The target is the mRNA interferase RelE/StbE from Bacillaceae: MTSNYRVIIEKKAEKFIKKQDVIRKKQIMKVIEQLQVDPYRVGNVKPVKGSDFETYRYRLGDFRLIYRIHNDELLILVLDIGPRGSIYK

The starting binder is an antibody Fv: VH: QVQLQQSGAELVRPGTSVKVSCKASGYNFTSYAMEWIKQRPGQGLEWIGVILIREGVTNYNEKFRVKATLTADKSSSTAYMQLSSLTSDDSAVYFCARDQFKYWGQGTLVTVSA VL: DIVMTQAAPSVPVTPGESVSISCRSSKSLQGSNGKPNIFWFLQRPGQSPQVLIYRVSNRASGVPDRFSGSGSGTAFTLRISRVEAEDVGVYYCMQSVVFPVTFGSGTRLEIK

Folding the sequences together gives this model.
Amino acid sequence: MTSNYRVIIEKKAEKFIKKQDVIRKKQIMKVIEQLQVDPYRVGNVKPVKGSDFETYRYRLGDFRLIYRIHNDELLILVLDIGPRGSIYK
Amino acid sequence: QVQLQQSGAELVRPGTSVKVSCKASGYNFTSYAMEWIKQRPGQGLEWIGVILIREGVTNYNEKFRVKATLTADKSSSTAYMQLSSLTSDDSAVYFCARDQFKYWGQGTLVTVSA
Amino acid sequence: DIVMTQAAPSVPVTPGESVSISCRSSKSLQGSNGKPNIFWFLQRPGQSPQVLIYRVSNRASGVPDRFSGSGSGTAFTLRISRVEAEDVGVYYCMQSVVFPVTFGSGTRLEIK
Repeated sequence: MTSNYRVIIEKKAEKFIKKQDVIRKKQIMKVIEQLQVDPYRVGNVKPVKGSDFETYRYRLGDFRLIYRIHNDELLILVLDIGPRGSIYK
Repeated sequence: QVQLQQSGAELVRPGTSVKVSCKASGYNFTSYAMEWIKQRPGQGLEWIGVILIREGVTNYNEKFRVKATLTADKSSSTAYMQLSSLTSDDSAVYFCARDQFKYWGQGTLVTVSA
Repeated sequence: DIVMTQAAPSVPVTPGESVSISCRSSKSLQGSNGKPNIFWFLQRPGQSPQVLIYRVSNRASGVPDRFSGSGSGTAFTLRISRVEAEDVGVYYCMQSVVFPVTFGSGTRLEIK
């Protein structure tokens, strides 16, 4: 519907999404669409502590989606997505 | 004051590569993305891609995904665009731009000639 | 890819007159408050493009108020009132709503 932010999906995250079934891909893309409308009004989100840049973790069932908001550029960078244990930095 | 100073004109042969530079000053280089734009005579403007300087992450117009490689050197505050396997279709002026296209470099003319 | 169409390749104008330049997108473009990331640029001969308008209707810093933008959905307009000689050049619209960023083909403003 409404898109205020451009989205870049890093290669690691892109590869993970490509491997998912159609239902899971739709769920992930719906989250990305919500972020594009207003990333500051999306539920299921915690800031990533210790980051010196606006970095957040979105909970999608067993998966976590890590993203950054480049607000001055109106751009969201999806850094990682996967099962909770696999995206721990 | 923000400045984007691009490298000088290039005259190159088909099949070779060229690397255009865009040196930034007057702002925190890592805090902004850099966009690259192509302008052929009489054909308007084409967006090539963007690089997020902080992460080194890129997004390309699919038309340029194989042709162009965007990089940056944080220590010198310089963004680069490399064009490979040059053909006459690559002859154009190339611009760097930042901050939602508010600031543009002066352009770099690349001429591919046999 | 979203195609941005500027139907008029050139528009002749007499100094002091007003002119409108049109831009259409191949898909409806939406922003959170009806203001998608639609830009207007002026490129004067021998110069880099200069942003005039962003988010449909916001003037960039230092741009005279005789430049204004409007539109929604698929149709966007740049209006220039009281055209001056320094306004000569090519005007481009652009969308930065989705990748890839795409420009219109340009409209040349010419003084009669």

Binder residues are labelled VH or VL and numbered sequentially along each chain. Unlabelled residues belong to the target.

The site centres on target strands bearing Arg6, Arg68, His70 and the hydrophobic Ile8, Leu74, Leu75 and Leu77. Around them lie acidic Asp72 and Glu73, the N-terminal loop, and helical Gln36 and Val37. All structures and outcomes here are computed rather than measured, with each substitution judged from its predicted interface.

## Trial 1: VH 99, VL 31 and 37

VH Asp99Gly and VL Gly31Leu/Asn37Gln replace residues that only graze the target, at Asp72 and Glu73, Thr2 and Asn4, and Asn4 and Leu74, respectively. In this mutant, predicted binding is enhanced, and it becomes the template, the best design so far and the basis for further substitutions.

VL Leu31 now rests on Ser3 and Asn4, and VL Gln37 on Leu74. Added packing and less negative charge near Glu73 may both help, but their contributions cannot be separated.

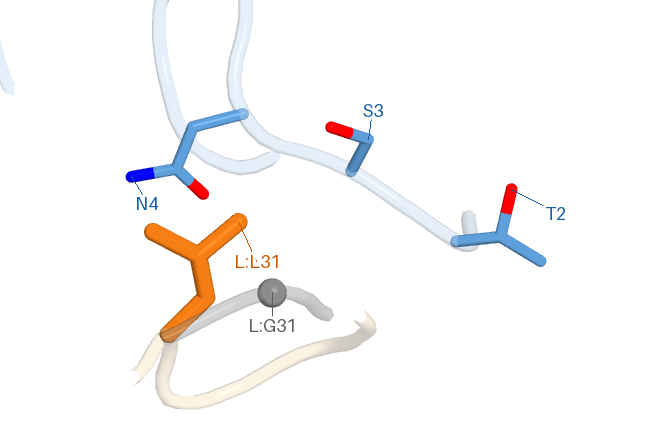
VL Gly31Leu, with the old residue gray, the new one orange, and target Thr2, Ser3 and Asn4 blue. Each close-up shows one of several predicted models, with close polar atoms joined by dashes; the text counts only contacts that most of the models share.

## Trial 2: VH 55

VH Glu55Gln neutralizes a side chain that forms a salt bridge with Arg68, hydrogen-bonds to His70 and lies against Leu77. With this substitution included, the binder is expected to fall far short of the template.

No reliable binding pose emerges. Glutamine is nearly the same shape as glutamate, so the charge is probably what matters.

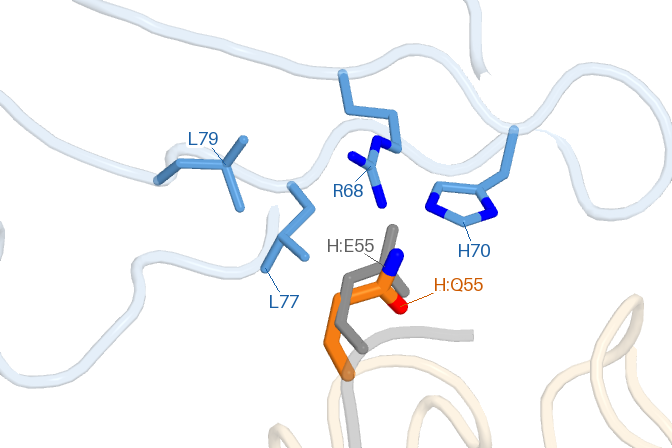
VH Glu55Gln beside target Arg68, His70 and Leu77.

## Trial 3: VH 59

VH Asn59Asp puts a charge on a residue that touches Ile8. With aspartate introduced, modelled affinity falls sharply.

VH Asp59 still meets Ile8, but the pose shifts and VL Phe99 loses its contact with that residue. A carboxylate is probably costly to bury against this hydrophobic surface.

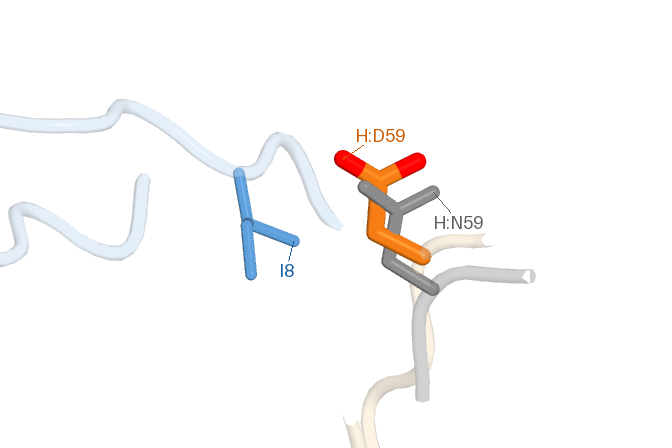
VH Asn59Asp beside target Ile8.

## Trial 4: VL 31

VL Leu31Tyr places an aromatic ring where leucine contacts Ser3 and Asn4. The binder roughly matches the template in predicted binding, and the leucine stays.

Tyrosine contacts Asn4 but not Ser3, suggesting that extra bulk offers nothing here.

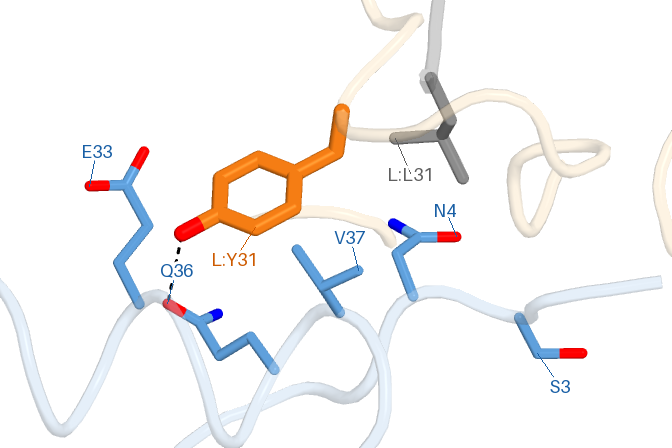
VL Leu31Tyr near target Ser3, Asn4 and Gln36.

## Trial 5: VH 55 and 59, VL 33

VH Glu55Asp/Asn59Met changes the partners of Arg68 and Ile8, while VL Asn33Val replaces a residue hydrogen-bonded to the Val37 backbone. Predicted binding is greatly diminished.

The binder cannot be placed with confidence. Aspartate keeps the charge but may be too short to reach Arg68 and His70, although either accompanying substitution could contribute.

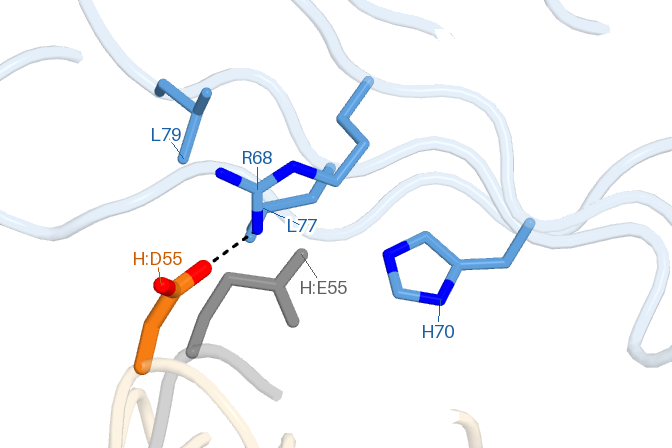
VH Glu55Asp beside target Arg68, His70 and Leu77.

## Trial 6: VH 55, VL 34 and 35

VH Glu55Phe exchanges the salt-bridging acid for a ring, and VL Gly34Gln/Lys35Asn alters residues that brush Thr2. With these included, the binder is expected to underperform the template by a wide margin.

Its pose is uncertain. Phenylalanine cannot reproduce glutamate's polar bonds, a likelier cause than the peripheral VL changes.

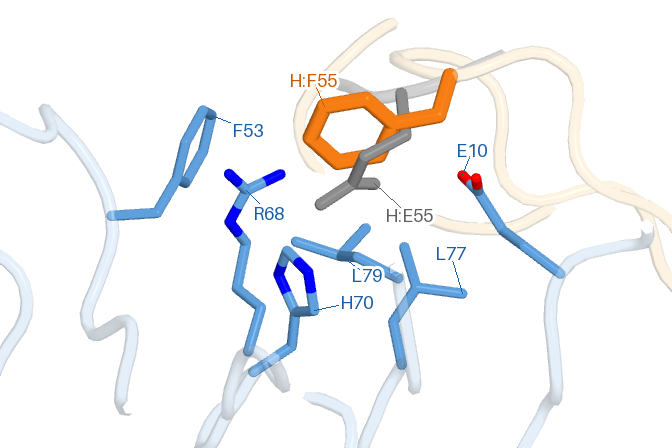
VH Glu55Phe among target Phe53, Arg68, His70 and Leu77.

## Trial 7: VH 33, 55 and 99

VH Ala33Lys/Glu55Met/Gly99Arg replaces the Arg68 partner and two small residues in light contact with Glu73. With these introduced, computed affinity drops steeply.

No dependable pose results. Positive charges might seem suited to Glu73, but the long side chains may crowd it, and losing VH Glu55 could alone explain the result.

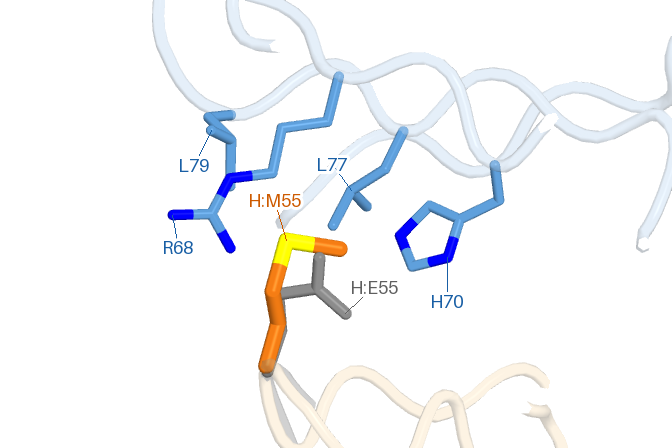
VH Glu55Met, laid onto the template's pose, near target Arg68, His70 and Leu77.

## Trial 8: VH 32

VH Tyr32Ser removes a ring that lies against Glu73. This binder is predicted to outbind the template and takes its place.

The serine and the VH Gly99 backbone hydrogen-bond to Glu73, and VH Arg98 gains a salt bridge to it. The smaller residue apparently lets polar partners gather around this acid, outweighing a lost hydrogen bond between VL Ser96 and Arg6.

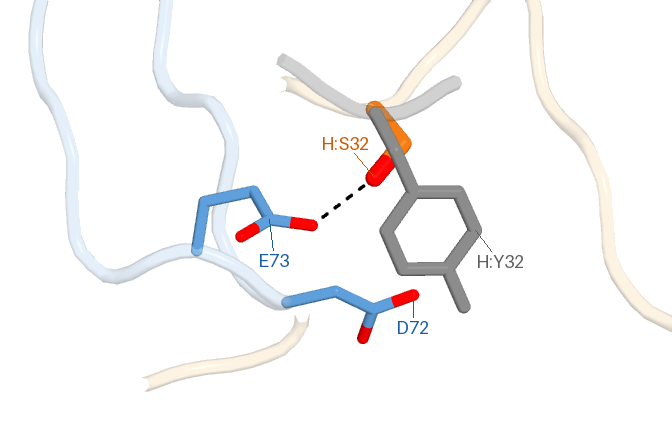
VH Tyr32Ser beside target Asp72 and Glu73.

## Trial 9: VH 32 and 100

VH Ser32Tyr/Gln100Lys reverts the serine bonded to Glu73 and replaces a glutamine nestled against Glu73 and Leu74. Modelled binding is severely weakened.

No convincing pose is found. The previous template also had this tyrosine, which implicates the lysine. Its charge may be unwelcome near Arg6.

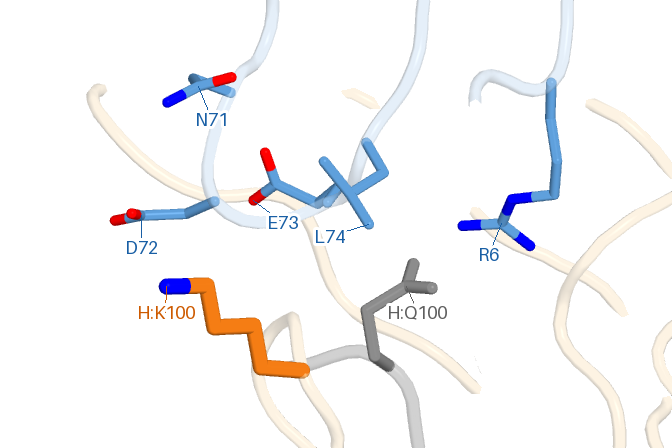
VH Gln100Lys near target Arg6, Glu73 and Leu74.

## Trial 10: VH 52, VL 99 and 101

VH Leu52Thr shortens a residue touching Ile8, His70, Leu75 and Leu77. VL Phe99Met/Val101Glu changes neighbours of Arg6, the first of which also touches Ile8. So substituted, the binder is expected to track the template closely, and it is not carried forward.

VH Thr52 retains only His70, VL Met99 keeps the ring's partners, and VL Glu101 forms a salt bridge with Arg6. The new charge pair may offset the lost packing.

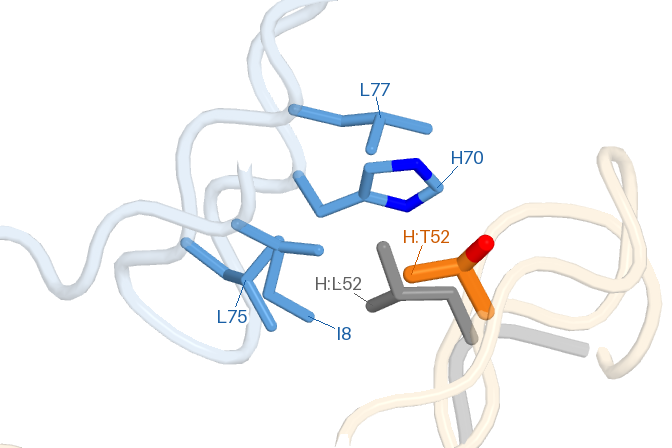
VH Leu52Thr among target Ile8, His70, Leu75 and Leu77.

## Trial 11: VL 97 and 99

VL Val97Met/Phe99Asn replaces a valine whose backbone hydrogen-bonds to Gln36, along with the ring covering Arg6 and Ile8. With the pair introduced, predicted affinity holds about steady, and the template stands.

Methionine adds contact with Asn4, while asparagine hydrogen-bonds to Arg6 but leaves Ile8. A gain and a loss may be cancelling.

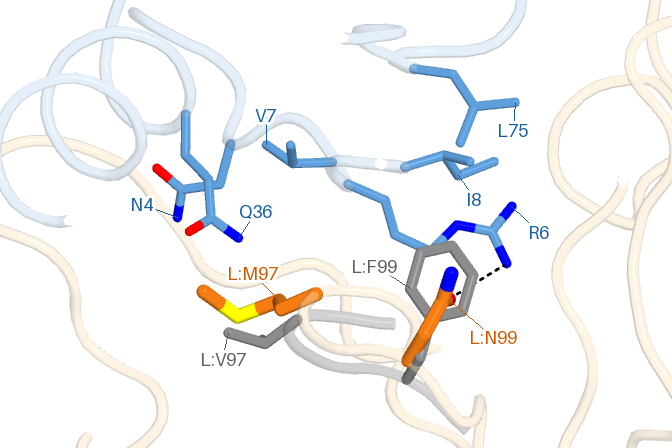
VL Val97Met/Phe99Asn near target Asn4, Arg6, Ile8 and Gln36.

## Trial 12: VH 100

VH Gln100Phe makes the residue against Glu73 and Leu74 aromatic. This binder is predicted to underperform the template.

The ring keeps those neighbours and reaches Arg6, but VL Val101 loses Arg6 and VL Val97 loses its bond to Gln36. The added bulk probably disturbs the seating of VL.

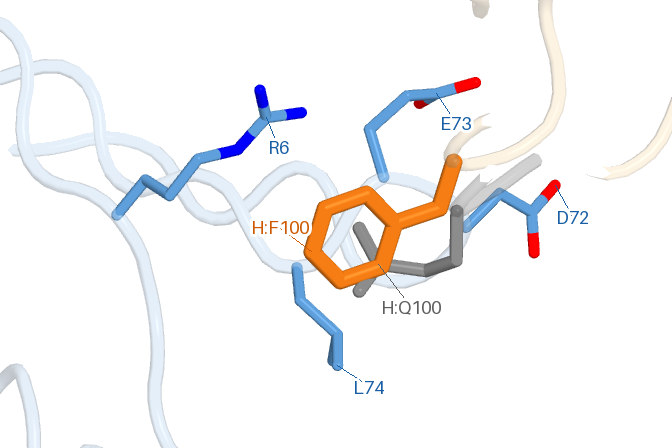
VH Gln100Phe near target Arg6, Glu73 and Leu74.

## Trial 13: VH 99, VL 34 and 99

VH Gly99Val alters a residue whose backbone bonds to Glu73. VL Gly34Leu/Phe99Ser changes a glycine with no stable contact and the ring on Arg6 and Ile8. Computed binding is essentially preserved, and the template is unchanged.

VH Val99 keeps the backbone bond, VL Leu34 reaches Thr2, Asn4 and Val37, and VL Ser99 disengages. Packing at the rim may compensate for the missing ring.

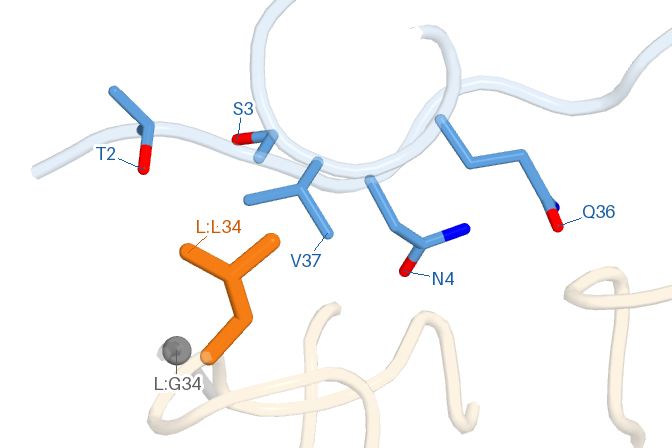
VL Gly34Leu near target Thr2, Asn4 and Val37.

## Trial 14: VH 32, VL 97

VH Ser32Tyr replaces the serine bonded to Glu73, and VL Val97Met the valine whose backbone bonds to Gln36. With both included, the binder is expected to outbind the template, which it replaces.

VH Tyr32 covers Asp72 and Glu73, VL Met97 lies along Asn4 and Tyr5, and VL Leu31 gains a backbone hydrogen bond to Asn4. Only the methionine distinguishes this design from that of trial 1, so it earns the credit in that background, probably by securing the N-terminal loop.

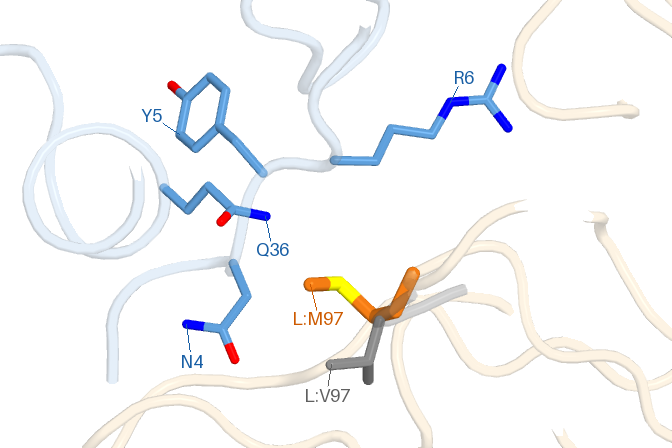
VL Val97Met beside target Asn4, Tyr5, Arg6 and Gln36.

## Trial 15: VH 32 and 54, VL 31

VH Tyr32Asn/Arg54Lys changes the ring on Asp72 and Glu73 and an arginine that touches Phe53 near the like-charged Arg68. VL Leu31Ser shrinks a residue contacting Asn4, Glu33 and Gln36. With these introduced, modelled affinity falls markedly.

The pose shifts. VH Lys54 forms a salt bridge with Asp52 and VL Ser31 hydrogen-bonds to Asn4, but VH Asn32 scarcely reaches its neighbours. The new polar bonds seem not to repay the lost packing.

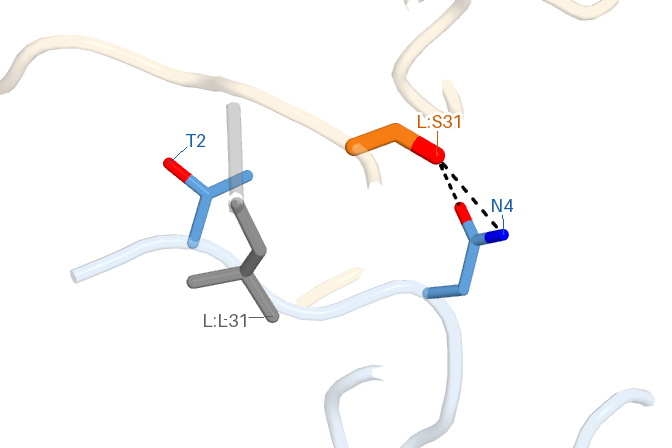
VL Leu31Ser near target Thr2 and Asn4, with the template laid onto the new pose.

## Trial 16: VH 55 and 99, VL 32

VH Glu55Asp/Gly99Thr shortens the partner of Arg68 and His70 and enlarges a glycine grazing Glu73, while VL Ser32Thr alters a contact with Val37. This binder is predicted to bind far more weakly than the template.

It has no trustworthy pose. As in trial 5, the shortened acid is the leading suspect, though it is not tested alone.

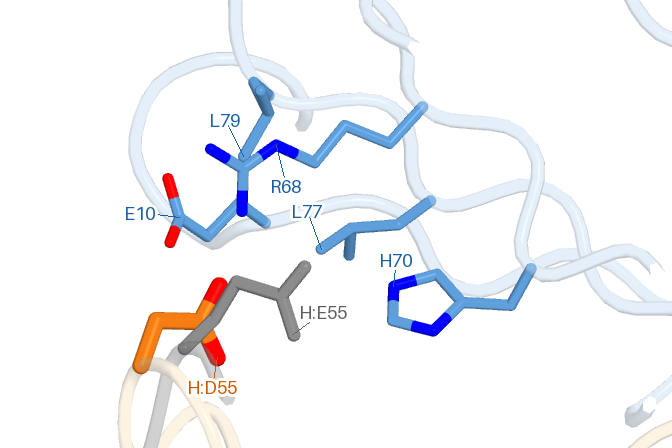
VH Glu55Asp, laid onto the template's pose, near target Arg68, His70 and Leu77.

## What the target asks of a binder

The best design is that of trial 14: VH: QVQLQQSGAELVRPGTSVKVSCKASGYNFTSYAMEWIKQRPGQGLEWIGVILIREGVTNYNEKFRVKATLTADKSSSTAYMQLSSLTSDDSAVYFCARGQFKYWGQGTLVTVSA VL: DIVMTQAAPSVPVTPGESVSISCRSSKSLQLSNGKPQIFWFLQRPGQSPQVLIYRVSNRASGVPDRFSGSGSGTAFTLRISRVEAEDVGVYYCMQSMVFPVTFGSGTRLEIK

It carries VH Asp99Gly and VL Gly31Leu/Asn37Gln/Val97Met. Its interface is modelled with confidence, and its predicted binding far exceeds that of the starting Fv.

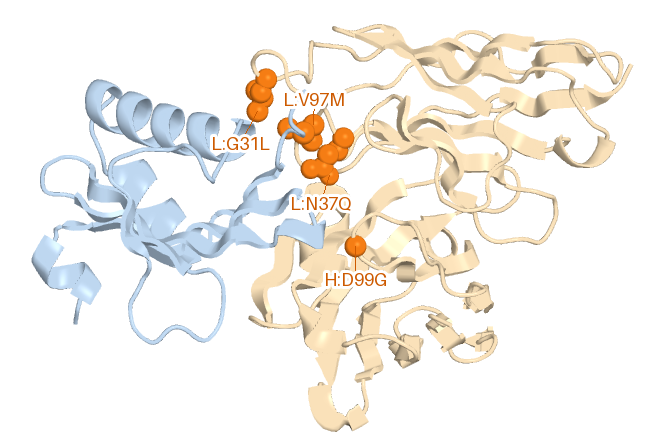
The final complex, with the target pale blue, the binder pale orange and the substituted side chains as orange spheres.

Above all, the predictions favor glutamate at VH 55, facing Arg68 and His70, since every variant lacking it fares far worse. They also favor neutral amides at VH 59 and VH 100, and hydrophobic side chains at VL 31 and VL 97 along the N-terminal loop. Glycine at VH 99 and glutamine at VL 37 belong to the favored combination, and VH 32 can meet Glu73 with either tyrosine or serine. VH 52 and VL 99 tolerate change, at least when contacts are gained elsewhere.

The predictions argue against an acid at VH 59, lysine or phenylalanine at VH 100, and trading away the packing at VH 32 and VL 31 together for small polar side chains.